Scientist: The target is major sperm protein from Spirurina nematodes, possibly just one domain of it, and the design is a 67-residue minibinder.

Target: MVLKRLGKITEERYDLKLEPVELRWSTNGGLQKVFLSNPTNVRRAIKVKCSDNHLYRVNPVYSFIEPGQVLSVDVARQNGGAKVDKMIFVTAKANKGDQNPRTLFTEGASKPMMVLPLIAT

Starting binder: QEPYTEEEIAEAVRILARLYEQQGPGNPDYLENINDDGSRPRRLTREELIALLRAFIETLRARRAAQ

Predicted structure:
């Protein structure tokens, strides 16, 4: 589902959208999807991090998200004990000519983040 | 919810297995920790992967068997 929202229009006014807003798991683990929407007219890139990068896996780890695109992200959890974690999507503005999203996430500058709670019970 | 077909189960299992195989310590695009501690996801042992996949299959089939 892609929602297009317009208010005061600037290239940097609106962020990516994440759906669902959290993932719930059994302790058996498994596989789920989340969707990242770019409702803006500005190309974005993401980098994914996790509070438990041994327990969780994700694909893709780096990606561009074009204006109007909805990106599907696979999230997997290993079977394990009940605990709460979070997945973070670091975001960056990308240029049309950028070829590799990884290059946008070098050390140094602080970048905006989106948080996805991961709740296993 | 409707039961999963055997084809749907097989596809989900392939995706899950691929994620744990591809994001091992040799993958340059590995999932990083939020603490930037340089840790890399470890490769599951064969036994760990089999247990994960078996539990996942049982979960999907339990939905299939419930009516």

What is the site like?

Colleague: It is mostly strands and loops. The binder's long central loop lies against the target's Lys47 to Val58 stretch, while its two helices reach the target's Leu31, Ala76 and nearby residues. All structures and outcomes here are predictions, with no measured affinity behind them.

Scientist: Round one is Pro41→Lys. What does that proline touch?

Colleague: From the binder's loop, it rests against the target's Asn53 and Arg57. The replacement is predicted to be strongly deleterious, and no reliable pose emerges. Proline probably holds the loop in shape, whereas lysine loosens it and brings positive charge near Arg57.

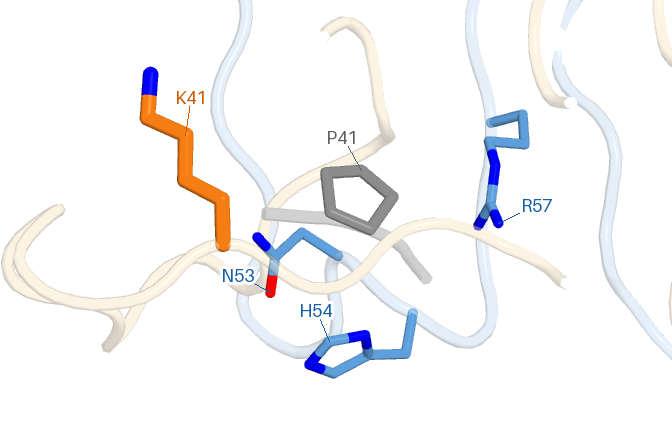
Pro41→Lys overlaid on the earlier pose near Asn53, His54 and Arg57, with the old side chain gray, the new one orange and target residues blue. Here and below, any dashes link polar atoms that lie close in one sampled model; some don't hold up in repeat predictions, and the text doesn't count them.

Scientist: What about Leu19→Ala, in the first helix?

Colleague: The leucine lies against the target's Val58 and Asn59. The variant scores below the starting design. Alanine only grazes those residues and Ala76, and the binder's Tyr20 loses its hydrogen bonds to the target. A methyl group seems too short to seat this helix.

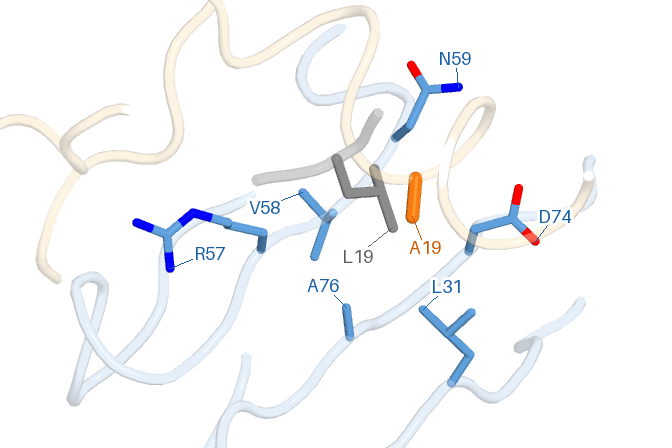
Leu19→Ala near the target's Arg57, Val58, Asn59 and Ala76.

Scientist: And Leu31→Glu in the binder's loop?

Colleague: This leucine nestles among the target's Val48, Lys49, Cys50, Asn53, Tyr56, Arg57 and Val58, and its backbone hydrogen-bonds to Asn53. Glutamate is predicted to be severely deleterious, leaving no dependable pose. The likely cost is stripping water from a charge to bury it in a largely nonpolar pocket.

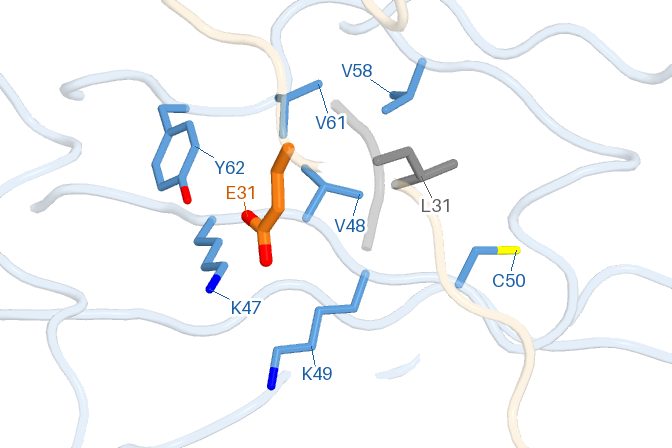
Leu31→Glu overlaid on the earlier pose near the target's Val48, Cys50 and Val58.

Scientist: How does Tyr20→Phe fare?

Colleague: The tyrosine, in the first helix, hydrogen-bonds to the target's backbone at Leu55 and Gln78 and leans on Arg57, Ala76 and Gln78. Removing its hydroxyl is predicted to be beneficial, and this becomes the incumbent. Phenylalanine makes no consistent target contact, but the binder's Glu11 gains a salt bridge to the target's Lys33, and its Ile15 reaches Asp74. Perhaps the helix settles differently once released, though the contacts do not fully explain the gain.

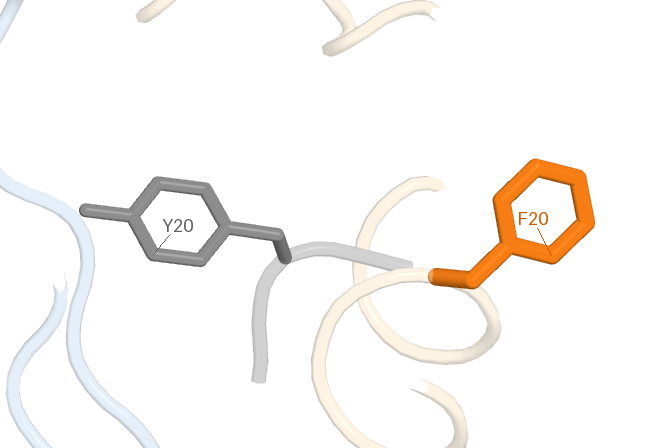
Tyr20→Phe with the old binder overlaid on the new pose and no target residue close enough to draw.

Scientist: What happens with Asn33→Phe?

Colleague: This loop asparagine hydrogen-bonds to the target's Ser51 backbone and to Asn53, which it also rests against. The variant scores far below the incumbent and has no trustworthy pose. A phenyl ring cannot make those side-chain bonds and is probably too bulky for this polar spot.

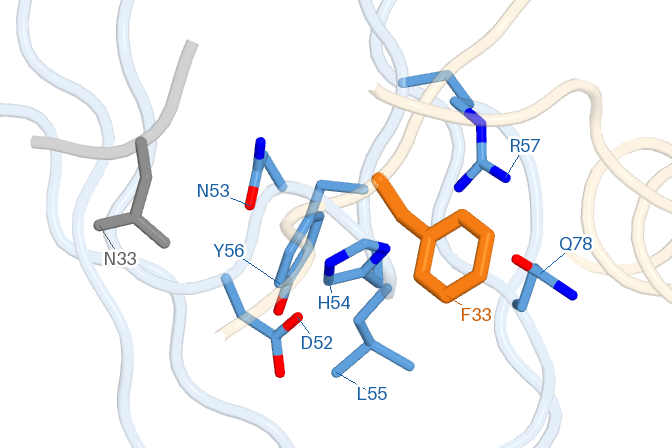
Asn33→Phe overlaid on the earlier pose near the target's Asp52, Asn53 and His54.

Scientist: Back at the binder's Leu31, what does Leu31→Trp do?

Colleague: The leucine still fills the pocket around the target's Val48, Cys50, Tyr56 and Val58. Tryptophan is predicted to be strongly deleterious, with no convincing placement of the binder. Being hydrophobic is apparently not enough, as the large, rigid ring probably does not fit.

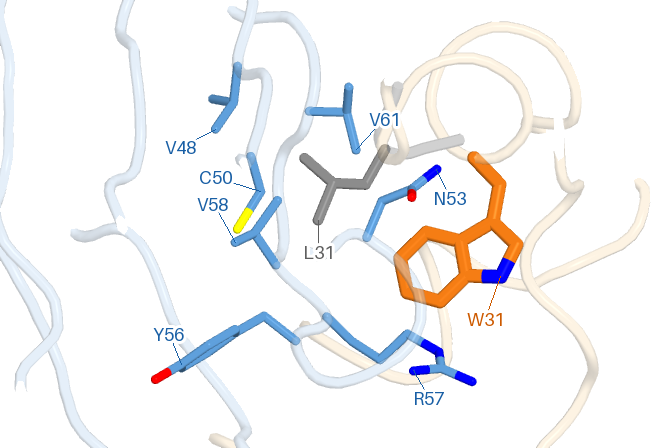
Leu31→Trp overlaid on the earlier pose near the target's Val48, Cys50, Tyr56 and Val58.

Scientist: Next is Glu11→Ala, in the first helix.

Colleague: The glutamate forms a salt bridge with the target's Lys33 but also sits near the like-charged Asp74. The replacement is predicted to be neutral, so the incumbent stays. Alanine has no lasting target contact. Losing an attraction and a repulsion together may roughly balance out.

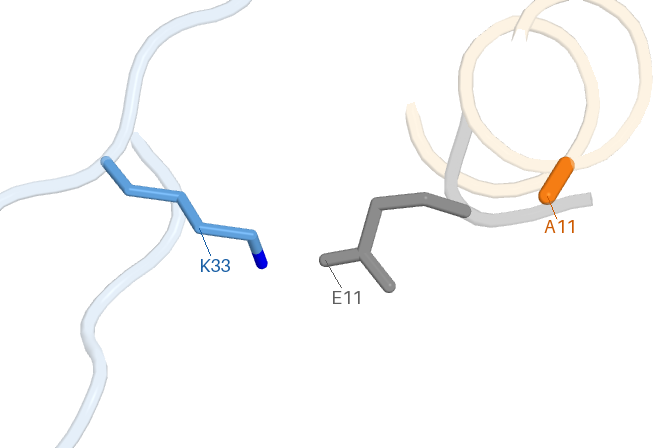
Glu11→Ala near the target's Lys33.

Scientist: And Leu31→Val in the binder?

Colleague: The leucine spans its pocket, from the target's Val48 to Tyr56 and Val58. Valine scores below the incumbent. It keeps the backbone bond to Asn53 and still meets Lys49, Cys50 and Val58, but no longer reaches Val48 or Tyr56. Taken with glutamate and tryptophan, this suggests the pocket needs a nonpolar side chain of about leucine's size.

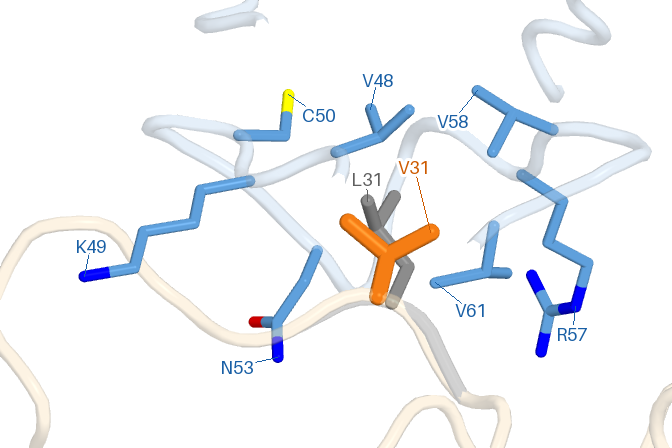
Leu31→Val near the target's Val48, Lys49, Cys50, Asn53 and Val58.

Scientist: What comes of Ile34→His?

Colleague: This loop isoleucine covers the target's Lys49, Cys50, Ser51 and Ile88, and pairs backbone to backbone with Cys50. Histidine is predicted to be deleterious. The backbone pairing survives, but the ring touches Ile88 and Met113 and gives up the packing along Lys49 to Ser51. A branched, nonpolar side chain probably fits that surface better than a flat, polar one.

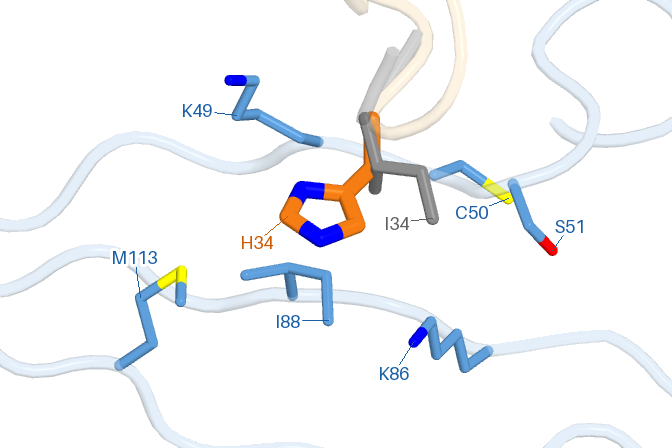
Ile34→His near the target's Lys49, Cys50, Ser51, Ile88 and Met113.

Scientist: Further along the loop, there is Leu44→Thr.

Colleague: The leucine lies against the target's Arg57 and Gln78. This variant scores below the incumbent, even though threonine hydrogen-bonds to both. Exposed hydrogen bonds compete with water, so they may be worth less than leucine's cover over the carbon chains of those residues.

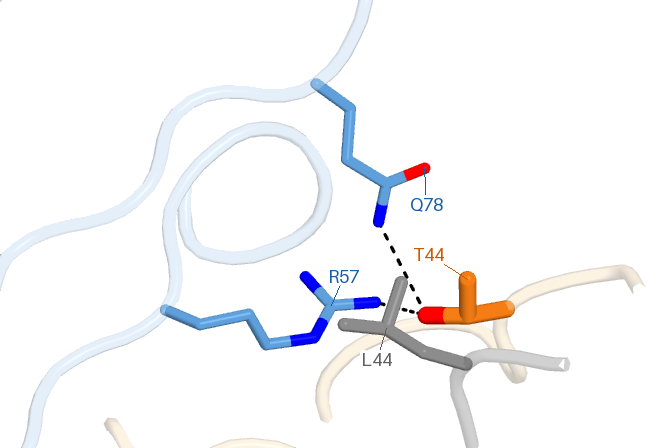
Leu44→Thr near the target's Arg57 and Gln78.

Scientist: What about Leu52→Ala, in the second helix?

Colleague: In the incumbent, this leucine touches the target's Gly30 and Ala76. Alanine is predicted to be severely deleterious, and no reliable complex forms. Those modest contacts hardly explain so large a loss, so the leucine may also support the binder's own fold.

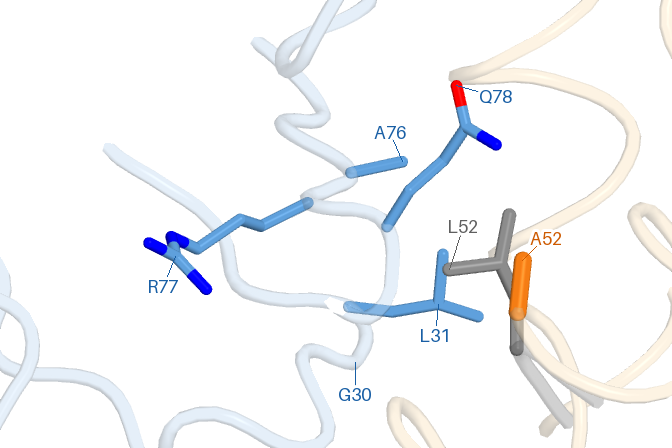
Leu52→Ala overlaid on the earlier pose near the target's Gly30 and Ala76.

Scientist: How does Arg40→Leu do?

Colleague: This loop arginine only brushes the target's Asn53 and His54. The replacement scores below the incumbent. The new residue's backbone hydrogen-bonds to His54, but the binder's neighboring Pro41 loses contact with Asn53. A slight distortion of the loop is possible, though the contacts leave the cause unclear.

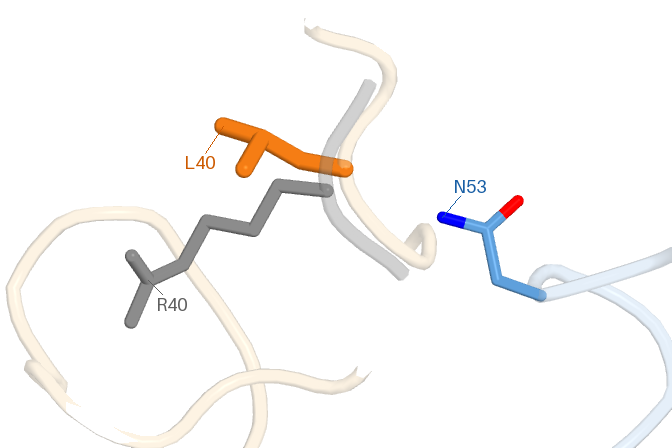
Arg40→Leu near the target's Asn53.

Scientist: And Thr59→Ser, in the second helix?

Colleague: The threonine has no persistent contact with the target. Serine is predicted to be beneficial and joins Phe20 in the new incumbent. It rests against the target's Leu31 and hydrogen-bonds to that residue's backbone. The binder's Arg40 and Arg42 also gain backbone bonds to His54, while its Glu11 salt bridge disappears. Dropping the methyl group probably lets the hydroxyl approach the target strand.

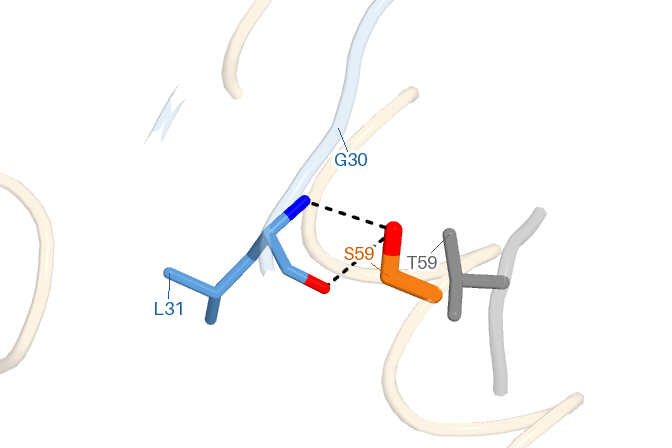
Thr59→Ser near the target's Gly30 and Leu31, with the old binder overlaid on the new pose.

Scientist: What does Phe56→Val do, one helical turn away?

Colleague: The phenylalanine touches the target's Gly30, Leu31 and Ala76. Valine scores above the incumbent and is carried forward with Phe20 and Ser59. Of those contacts, it keeps only Leu31. A smaller side chain may let the helix sit more comfortably, but no new contact accounts for the gain.

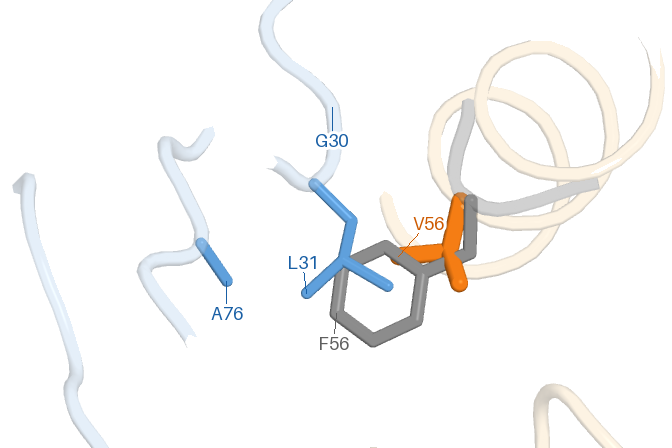
Phe56→Val near the target's Gly30, Leu31 and Ala76.

Scientist: In the loop again, what about Pro41→Arg?

Colleague: The proline now rests on the target's Asn53 alone. Arginine is predicted to be strongly deleterious. It hydrogen-bonds to the Asn53 backbone and touches Asn53, His54 and Arg57, but its charge lies close to that of Arg57, and the binder's Ser39 loses its bonds to Asn53. As with lysine, repulsion and a looser loop are both plausible, and these replacements cannot separate the two.

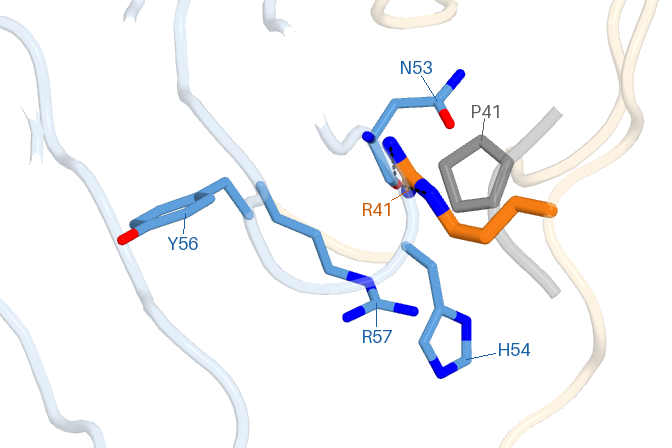
Pro41→Arg near the target's Asn53, His54 and Arg57.

Scientist: Then Glu48→Asp, in the second helix?

Colleague: The glutamate just skims the target's Gln78. Shortening it is predicted to be neutral, and the incumbent stands. Aspartate lightly touches Gln78 and Asn79. Keeping the same charge at the rim of the interface probably changes little.

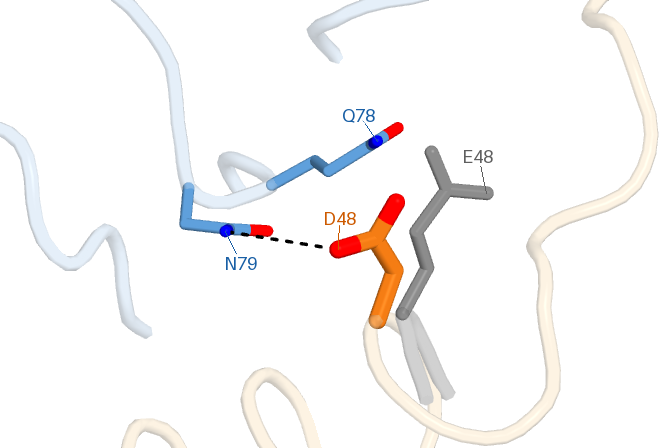
Glu48→Asp near the target's Gln78 and Asn79.

Scientist: How about Arg63→Gln, in the same helix?

Colleague: The arginine sits near the target's Lys33, which is also positive. Glutamine scores about level with the incumbent and is not kept. It removes the like-charge pairing and hydrogen-bonds to the backbone of the target's Leu31, but both effects may be weak at this edge of the site.

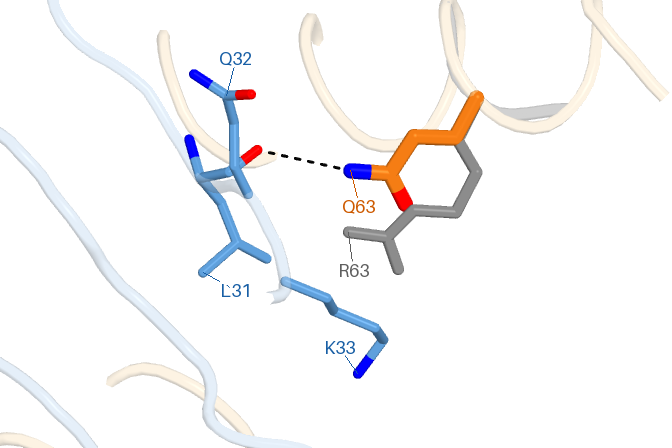
Arg63→Gln near the target's Leu31, Gln32 and Lys33.

Scientist: Which design is best overall?

Colleague: The one with Tyr20→Phe + Phe56→Val + Thr59→Ser. It scores far above the start, and its interface is predicted with confidence.

Final binder: QEPYTEEEIAEAVRILARLFEQQGPGNPDYLENINDDGSRPRRLTREELIALLRAVIESLRARRAAQ

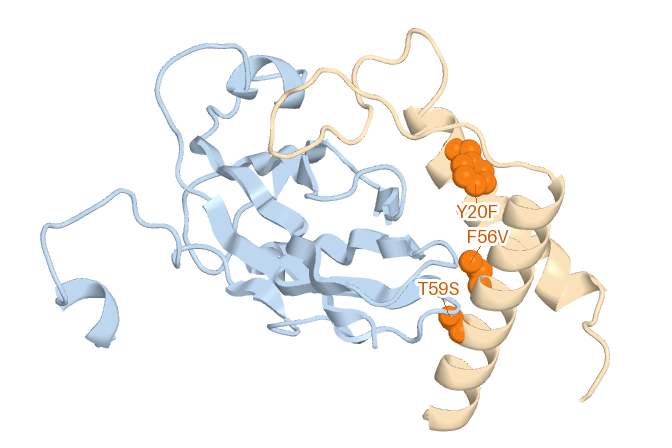
The final complex, with the target pale blue, the binder pale orange and the side chains that differ from the start as orange spheres.

Scientist: So what does this target want from a binder?

Colleague: The predictions favor an intact central loop. The binder needs a leucine-sized nonpolar side chain at 31 for the target's Val48, Cys50 and Val58 pocket, asparagine at 33 for Ser51 and Asn53, isoleucine at 34 over Cys50 and Ile88, proline at 41 and leucine at 44. Arg40 is also better kept than changed to leucine. The binder's Asp29, Glu32 and Asp36 form modelled salt bridges with the target's Arg102, Lys47 and Lys49, though no round tests them.

On the helices, the predictions favor leucine at 19 and 52, phenylalanine over tyrosine at 20, and the smaller Val56 and Ser59 facing the target's Leu31. Positions 11, 48 and 63 tolerate the replacements tried. They argue against charge or a poor fit at 31, a bulky ring at 33, a long positive side chain at 41, and trading nonpolar packing for exposed hydrogen bonds.